# Mutating a minibinder against phosphopantetheine adenylyltransferase

The target was bacterial phosphopantetheine adenylyltransferase.

Target sequence: MKKIVTYPGTFDPITNGHLEIIERASKIFDEVAVLVAKRDEKNTLFSLDERIEIVKSCVTHIKNVKVDKLDKLLVDYLKEHKINLVLRGLRSYKDFEYEKEMFEANITMLKDLEIIFMIATPHTAFISSSLIKEIALNGGDVSQFVPKEVNKRLKEKLRR

Starting binder sequence: DDDDDEYYIIMLELRDGSFIIILASRKKNLSSILEIKEKIKKQFDVEKIYFSDSKDNNEFKLIQ

Predicted complex (target, then binder):
């Protein structure tokens, strides 16, 4: 049976850590649906349309990745598309203990839910989008942490 | 509350230390997560595999 995994996130912006997770997931699953979550625009650097465009530009080399917006509850998206697999990227094992509690709470509502966690180890831990934005805002070079297109878009967005 | 709430966790540690991959699913869906586990083993160099049964206080046991 075709296995499609969803990877929801804000991606404001997508980072090399996110891309590494997408690339690894693309080798495991038949399709990776990257779901760019709608957020209150006052709380993001890039608009929803900008974030979708940027993510698409970063994954063009991966044949089995689709990019879609997430403007409803994840559970409703999963039901509508008949998908039961969710991918979570975590920065540490401590985050997993919290996520396990959430999984325990959610399995009564979503009987077929399966969750895949990818936990970065200390030597591969990626820098968060929030920290990347903070570094870039203060004039720091973030080119090693983000795809080339993201670095370009950050410079354009933060230009004075 | 009943056996529908019981779950398995499979934890896979990659040999290069880049990621830990964890699969979580209800016990009745075990065949699905085992299929995913085998796919991961084919694509990556997996060093260790641990198993946890929610009924056994979520204690991880090395199985590979």
């Amino acid at each position: 049976m075709k296995k499609i995994v969803t990877y929801p996130g804000t991606f404001d912006p997508i980072t090399n850590g996110h891309l590494e997770i997408i690339e690894r997931a693309s080798k495991i699953f038949d399709e990776v649906a990257v779901l760019v979550a709608k957020r209150d625009e006052k709380n993001t650097l890039f608009s929803l349309d900008e974030r979708i465009e940027i993510v698409k530009s970063c994954v063009t080399h991966i044949k089995n990745v689709k990019v879609d917006k997430l403007d409803k509850l994840l559970v409703d998206y999963l039901k509508e598309h008949k998908i039961n697999l969710v991918l979570r990227g975590l920065r540490s094992y401590k985050d997993f203990e919290y996520e396990k509690e959430m999984f325990e709470a959610n399995i009564t509502m979503l009987k077929d839910l399966e969750i895949i966690f990818m936990i970065a180890t200390p030597h591969t831990a990626f820098i968060s989008s929030s920290l990347i934005k903070e570094i870039a805002l203060n004039g720091g070079d973030v080119s090693q942490f983000v795809p080339k297109e993201v670095n370009k878009r950050l410079k354009e967005k933060l230009r004075r | 509350d009943d056996d529908d709430d019981e779950y398995y966790i499979i934890m896979l540690e990659l040999r290069d230390g880049s990621f830990i991959i964890i699969l979580a699913s209800r016990k009745k869906n075990l065949s699905s997560i085992l299929e995913i586990k085998e796919k991961i083993k084919k694509q990556f160099d997996v060093e260790k595999i641990y198993f946890s049964d929610s009924k056994d206080n979520n204690e991880f046991k090395l199985i590979q």

All structures and outcomes below were computed rather than measured, so they remain unverified predictions.

## Asn29→Arg and Glu35→Asp

Placed together in the starting binder's helix, Asn29→Arg and Glu35→Asp seemed inconsequential for predicted binding. Asn29 had only grazed target Lys111 and Asp112, and arginine found no lasting partner. Glu35 had formed a salt bridge with target Lys3, which the shorter aspartate hardly reached. That bridge appeared dispensable in this pairing, and the starting design was retained.

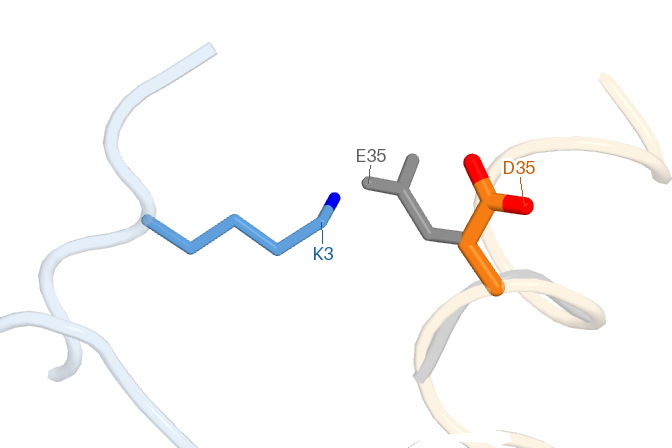
Glu35→Asp beside target Lys3, with the old side chain in gray, the new one in orange and target residues in blue. Here and below, any dashes link polar atoms that lie close in one sampled model; the discussion ignores those that don't recur across predictions.

## Ile22→Ser and Ile33→Phe

For Ile22→Ser with Ile33→Phe, the model gave essentially unaltered binding. In the binder's second strand, Ser22 lost isoleucine's contact with target Ile119 but still met Phe96 and Phe117. It also kept the backbone hydrogen bond to Phe117, which needs no particular side chain. In the helix, Phe33 only brushed target Glu114, against which isoleucine had rested. Neither mutation was kept.

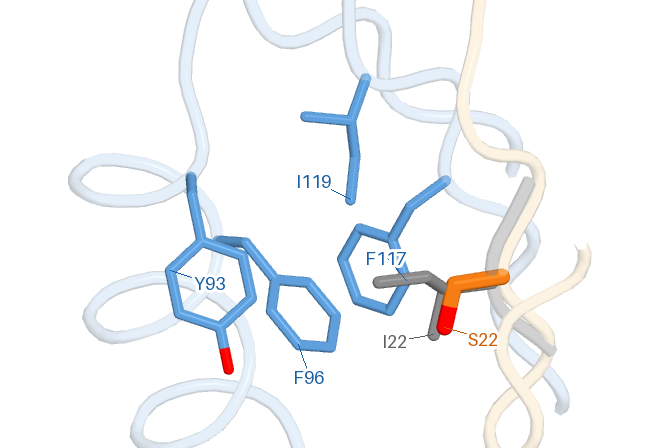
Ile22→Ser with target Tyr93, Phe96, Phe117 and Ile119.

## Phe19→Met

With Phe19→Met, the binder ended up binding better in the prediction. Phe19, in the second strand, had lain against target Glu20, Ile21, Arg24 and residues 118 to 120. Methionine kept only Ile119 of these and added a backbone hydrogen bond to it, while binder Met11 and Ile21 gained contact with target Tyr93.

In the starting design, the backbone partner of target Ile119 had been binder Ile20. The slimmer, flexible side chain may therefore have let the strand settle in a different alignment. This mutant became the best design so far.

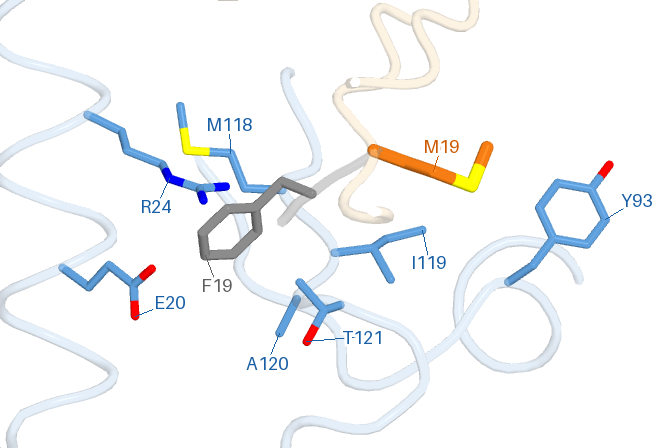
Phe19→Met with target Glu20, Arg24, Tyr93 and Met118 through Thr121.

## Ala24→Val and Ser32→Asp

The mutant carrying Ala24→Val and Ser32→Asp was predicted to fall far short of the best design so far. At the end of the second strand, valine lay against target Glu114 just as alanine had. In the helix, Ser32 had hydrogen-bonded to target Lys3 and Glu114, and aspartate lost both bonds. A carboxylate near Glu114 could have been repelled, or the branched valine could have crowded the strand. The pair could not separate these explanations, and both mutations were dropped.

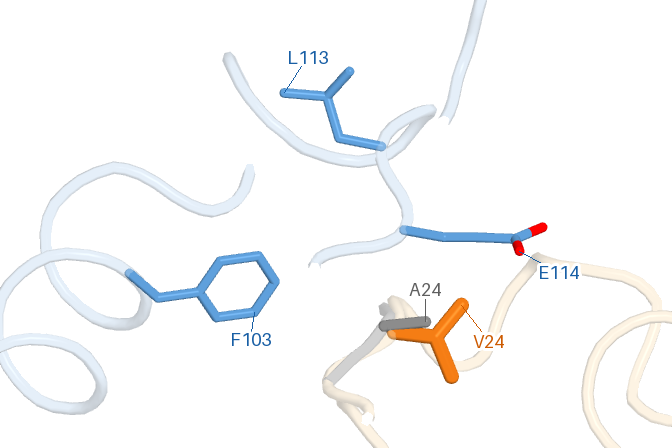
Ala24→Val with target Phe103, Leu113 and Glu114.

## Ser31→Lys

Ser31→Lys appeared to make little difference to modelled binding. Neither serine nor lysine at this helix position held a contact with the target, so the added charge presumably had nothing to act on. Serine stayed.

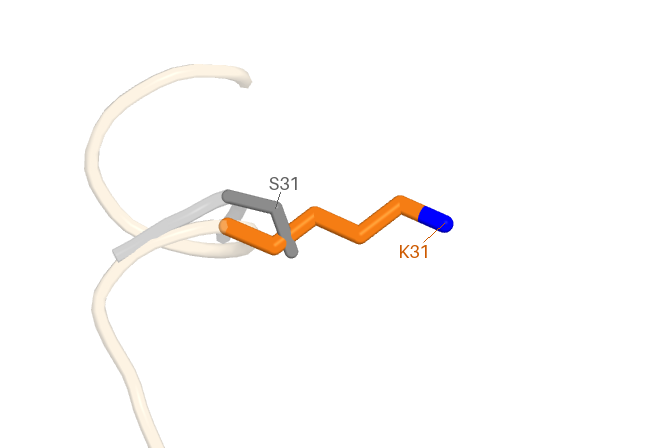
Ser31→Lys, with no target residue near enough to be drawn.

## Tyr7→Glu and Ser25→Tyr

The computed result for Tyr7→Glu with Ser25→Tyr was improved binding. Both positions lay in binder loops. Tyr7 had rested on target Lys100, Phe103 and Glu104, with a hydrogen bond to the last, and glutamate replaced all this with a salt bridge to Lys100. Ser25 had touched target Lys111, whereas tyrosine reached Ile107 and Ile115, nonpolar side chains well suited to an aromatic ring. Nearby, binder Leu23 exchanged target Phe103 for Phe96 and Lys100.

Either mutation could have supplied the gain. Both joined Met19 in the best design so far.

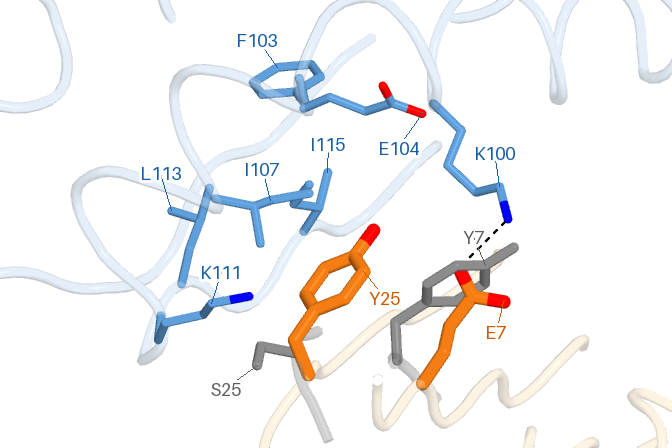
Ser25→Tyr and Tyr7→Glu with target Lys100, Phe103, Glu104, Ile107, Lys111, Leu113 and Ile115.

## Met19→Tyr and Ala24→Val

Given Met19→Tyr and Ala24→Val in its second strand, the binder was expected to bind far worse. Tyr19 kept its contacts with target Ile119 but lost the one Met19 now made with Tyr93. Val24 pressed on target Glu114, which alanine only skimmed in this design. Binder Leu23 also left target Phe96, and Tyr25 left Ile115. Valine had now featured in two large setbacks, which made it a suspect, although it was never tested alone. The pair was discarded.

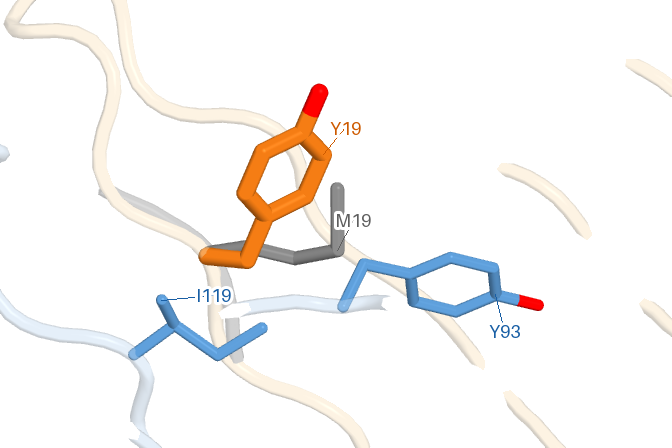
Met19→Tyr with target Tyr93 and Ile119.

## Ile36→Glu

The Ile36→Glu mutant badly underperformed the best design so far in predicted binding. From the binder's helix, Ile36 had nestled against target Phe29 and Lys3. With glutamate the model could not place the binder reliably, so no new contacts could be read. A nearby lysine might seem to invite an acid, but covering the phenylalanine ring with a nonpolar group probably mattered more. Isoleucine remained.

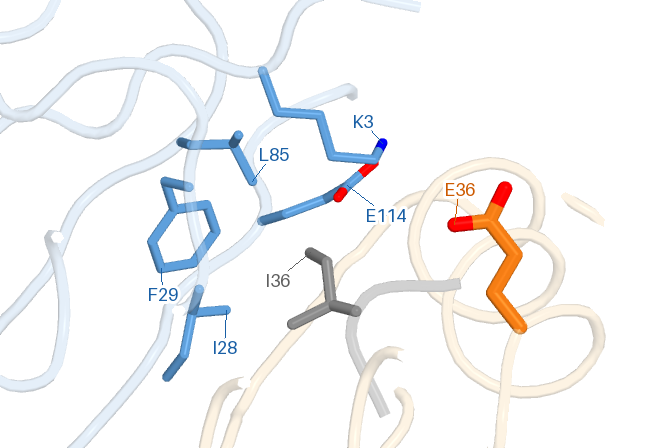
Ile36→Glu laid onto the earlier design's pose, with target Lys3, Ile28, Phe29, Leu85 and Glu114.

## Asp16→Tyr

Asp16→Tyr seemed highly unfavorable to binding in the model and was rejected. Asp16, in the loop before the second strand, had formed a salt bridge with target Arg24. The mutant had no trustworthy bound arrangement. Tyrosine removed the charge and put a large ring in a short turn, and either change might have been responsible.

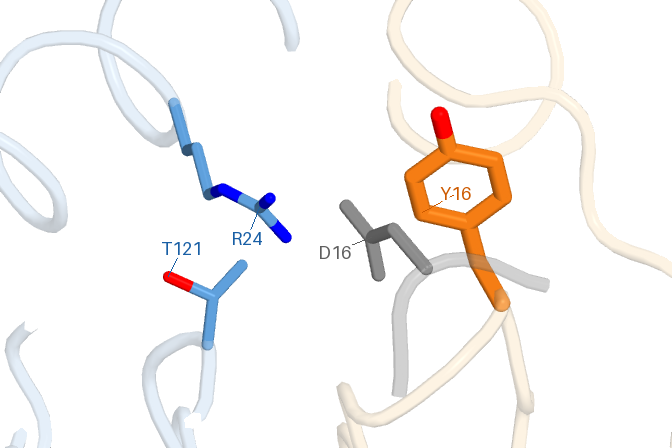
Asp16→Tyr laid onto the earlier design's pose, with target Arg24 and Thr121.

## Glu7→Tyr and Met19→Ile

The model reported impaired binding for Glu7→Tyr with Met19→Ile. Restoring the loop tyrosine brought back its contacts with target Lys100, Phe103 and Glu104 at the cost of the salt bridge. In the strand, Ile19 held on to target Ile119 but missed Tyr93, and binder Tyr25 slipped off target Ile115. The result was consistent with a preference for Glu7, Met19 or both, and both were retained.

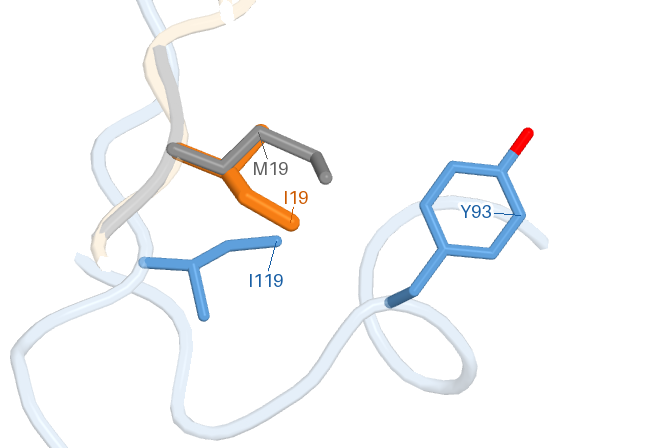
Met19→Ile with target Tyr93 and Ile119.

## Leu23→Tyr and Arg26→Tyr

As for Leu23→Tyr with Arg26→Tyr, the binder came out worse in computed binding. In the second strand, Leu23 had touched target Phe96, Lys100 and Phe117. Tyrosine kept Lys100 and the backbone bond to Ile115, but traded the two phenylalanines for Ile107 and Ile115, perhaps displacing binder Tyr25 from the latter. In the adjoining loop, Tyr26 still lay on target Lys111 but could not replace arginine's salt bridge to Asp112. Binder Lys28 lost its bridge to Asp112 too. Poorer packing and lost charge pairing were both plausible causes, and neither mutation was adopted.

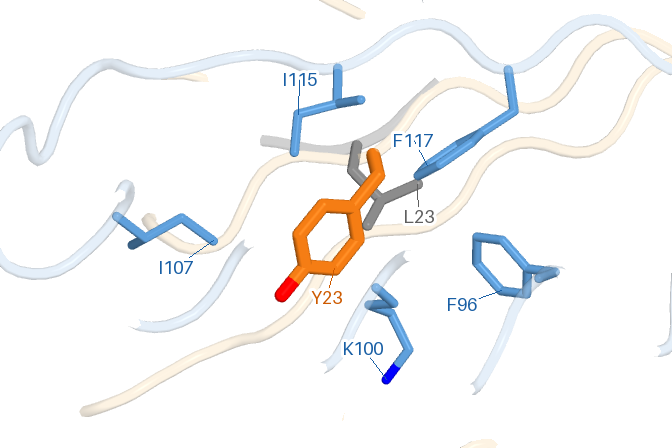
Leu23→Tyr with target Phe96, Lys100, Ile107, Ile115 and Phe117.

## Tyr25→Ala

Carrying Tyr25→Ala, the binder was predicted to trail the best design so far by a wide margin. The loop tyrosine had covered target Ile107 and Ile115, while alanine touched Glu114 instead. The whole binder shifted, breaking the salt bridges from its Glu7 to target Lys100 and from its Asp16 to target Arg24. Glu7 also came near the like-charged target Glu104. This single mutation suggested that the ring anchored the binder's position, and Tyr25 was kept.

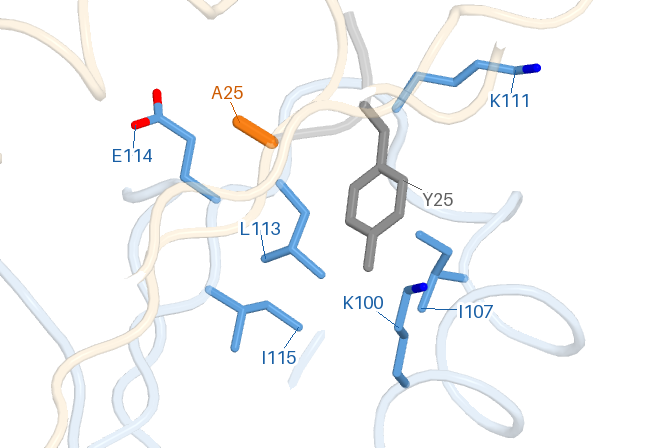
Tyr25→Ala with target Lys100, Ile107, Lys111, Leu113, Glu114 and Ile115.

## Lys28→Tyr

Lys28→Tyr appeared to weaken predicted binding. At the start of the binder's helix, lysine had formed a salt bridge with target Asp112, whereas tyrosine merely leaned on Lys111 and Asp112. Binder Met19, Leu23 and Tyr25 also lost their respective contacts with target Tyr93, Phe96 and Ile115. The charge pair may have helped seat the neighboring strand. Lys28 stayed.

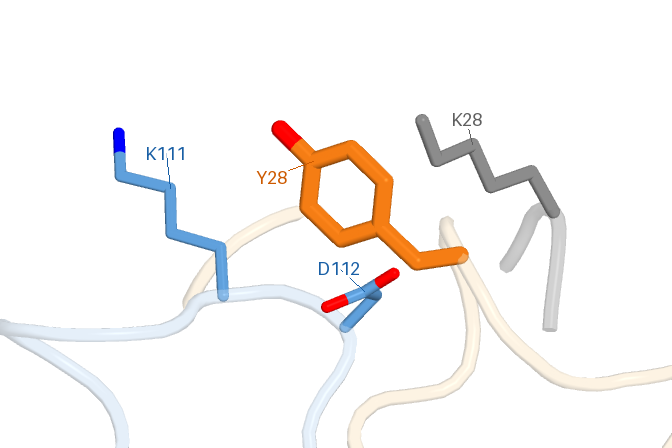
Lys28→Tyr with target Lys111 and Asp112.

## Ser32→Asn

For Ser32→Asn, modelled binding was about the same. Asparagine kept this helix position's hydrogen bond to target Glu114 but lost the one to Lys3, and binder Asn29 switched its hydrogen bond from target Glu114 to Asp112. A neutral hydrogen-bond donor seemed to be enough here. With no clear gain, serine was retained.

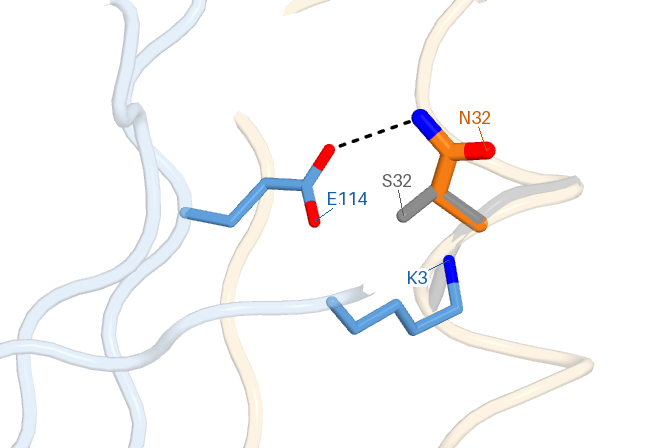
Ser32→Asn with target Lys3 and Glu114.

## Leu14→Gln

After Leu14→Gln, the binder was expected to bind about as well as before. Leu14, in the first strand, had scarcely reached target Arg24. Glutamine hydrogen-bonded to it, but binder Asp16 and Ser18 lost their own bonds to that arginine, so the mutant apparently just exchanged partners and was not kept. Since the Asp16 salt bridge could be given up here, its loss alone probably did not explain the earlier result for Asp16→Tyr.

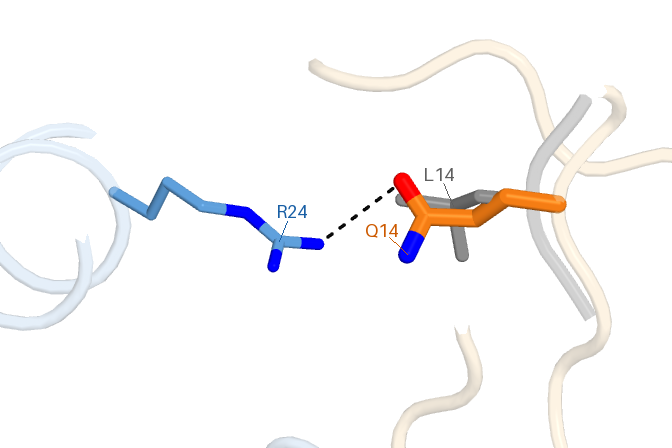
Leu14→Gln with target Arg24.

## Gln43→Asn

The Gln43→Asn mutant roughly matched the best design so far in computed binding. Near the end of the binder's helix, asparagine lay against target Lys27 as glutamine had, and added a hydrogen bond to its backbone. A bond that must compete with water often gains little, which may have been the case here. Gln43 remained.

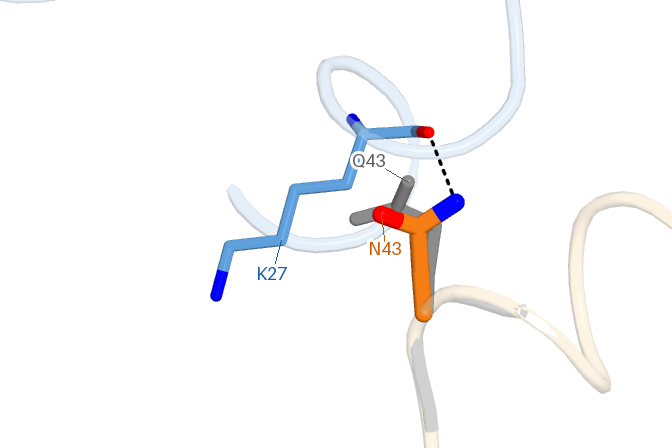
Gln43→Asn with target Lys27.

## Gln43→Glu

At the same helix position, Gln43→Glu also seemed inconsequential for predicted binding. Glutamate rested on target Lys27 without forming a salt bridge, despite their opposite charges. The site apparently accepted several polar side chains equally well, and glutamine was again left in place.

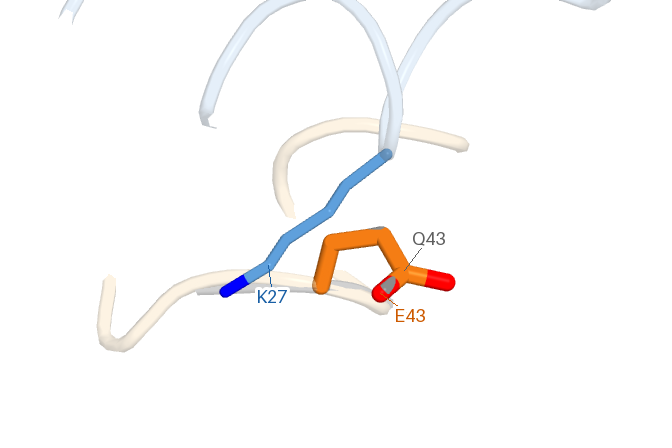
Gln43→Glu with target Lys27.

## Ala24→Arg

The prediction for Ala24→Arg was severely impaired binding. At the end of the second strand, alanine had made only slight contact with target Leu113 and Glu114. Arginine might have paired with that glutamate, but the model found no dependable placement for the binder. Together with the two valine-containing mutants, this suggested that the position had little room for a larger side chain. Alanine was kept.

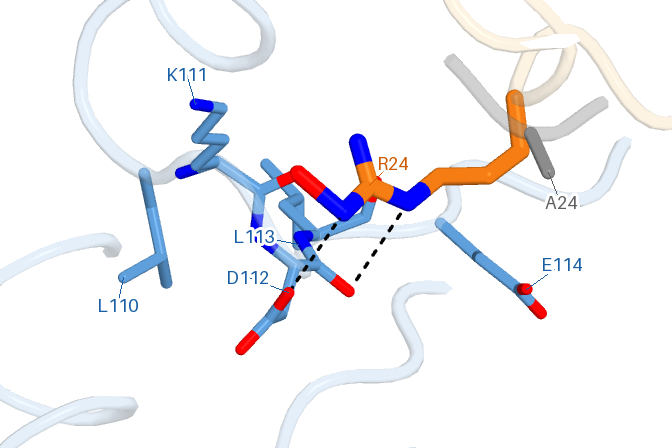
Ala24→Arg with target Leu110, Lys111, Asp112, Leu113 and Glu114.

## The resulting design

The best design overall carried Tyr7→Glu, Phe19→Met and Ser25→Tyr. It was predicted to bind far better than the starting binder, with a confidently modelled interface.

Final binder sequence: DDDDDEEYIIMLELRDGSMIIILAYRKKNLSSILEIKEKIKKQFDVEKIYFSDSKDNNEFKLIQ

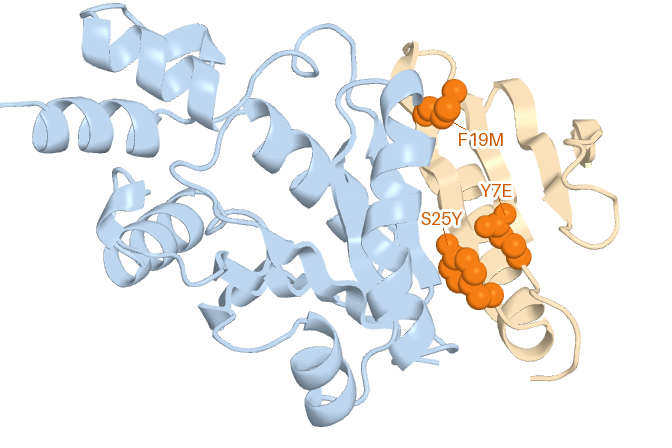
The whole final complex, with the target in pale blue, the binder in pale orange and the side chains that differ from the start as orange spheres.

## What this target wants from a binder

The predictions favored a binder strand paired with the target's backbone, joining binder Met19, Ile21 and Leu23 to target Ile119, Phe117 and Ile115. Their nonpolar side chains covered target Tyr93, Phe96, Phe117 and Ile119, and flexible methionine did better than phenylalanine at position 19. Single mutations pointed to two further anchors: an aromatic ring at binder position 25 over target Ile107 and Ile115, and a nonpolar residue at position 36 against target Phe29. Binder Lys39, Ile40 and Phe44 gathered around target Ile28, but were not tested.

Around this core, the predictions favored lysine at binder position 28 facing target Asp112, and aspartate over tyrosine at position 16 near target Arg24. Binder Glu7 and Arg26 paired with target Lys100 and Asp112, although their contributions were never isolated. Serine or asparagine served at binder position 32, and positions 14, 31 and 43 tolerated the polar replacements tried.

The changes to avoid, according to the model, were enlarging binder Ala24, cutting back Tyr25, placing an acid at position 36, and replacing Asp16 or Lys28 with tyrosine.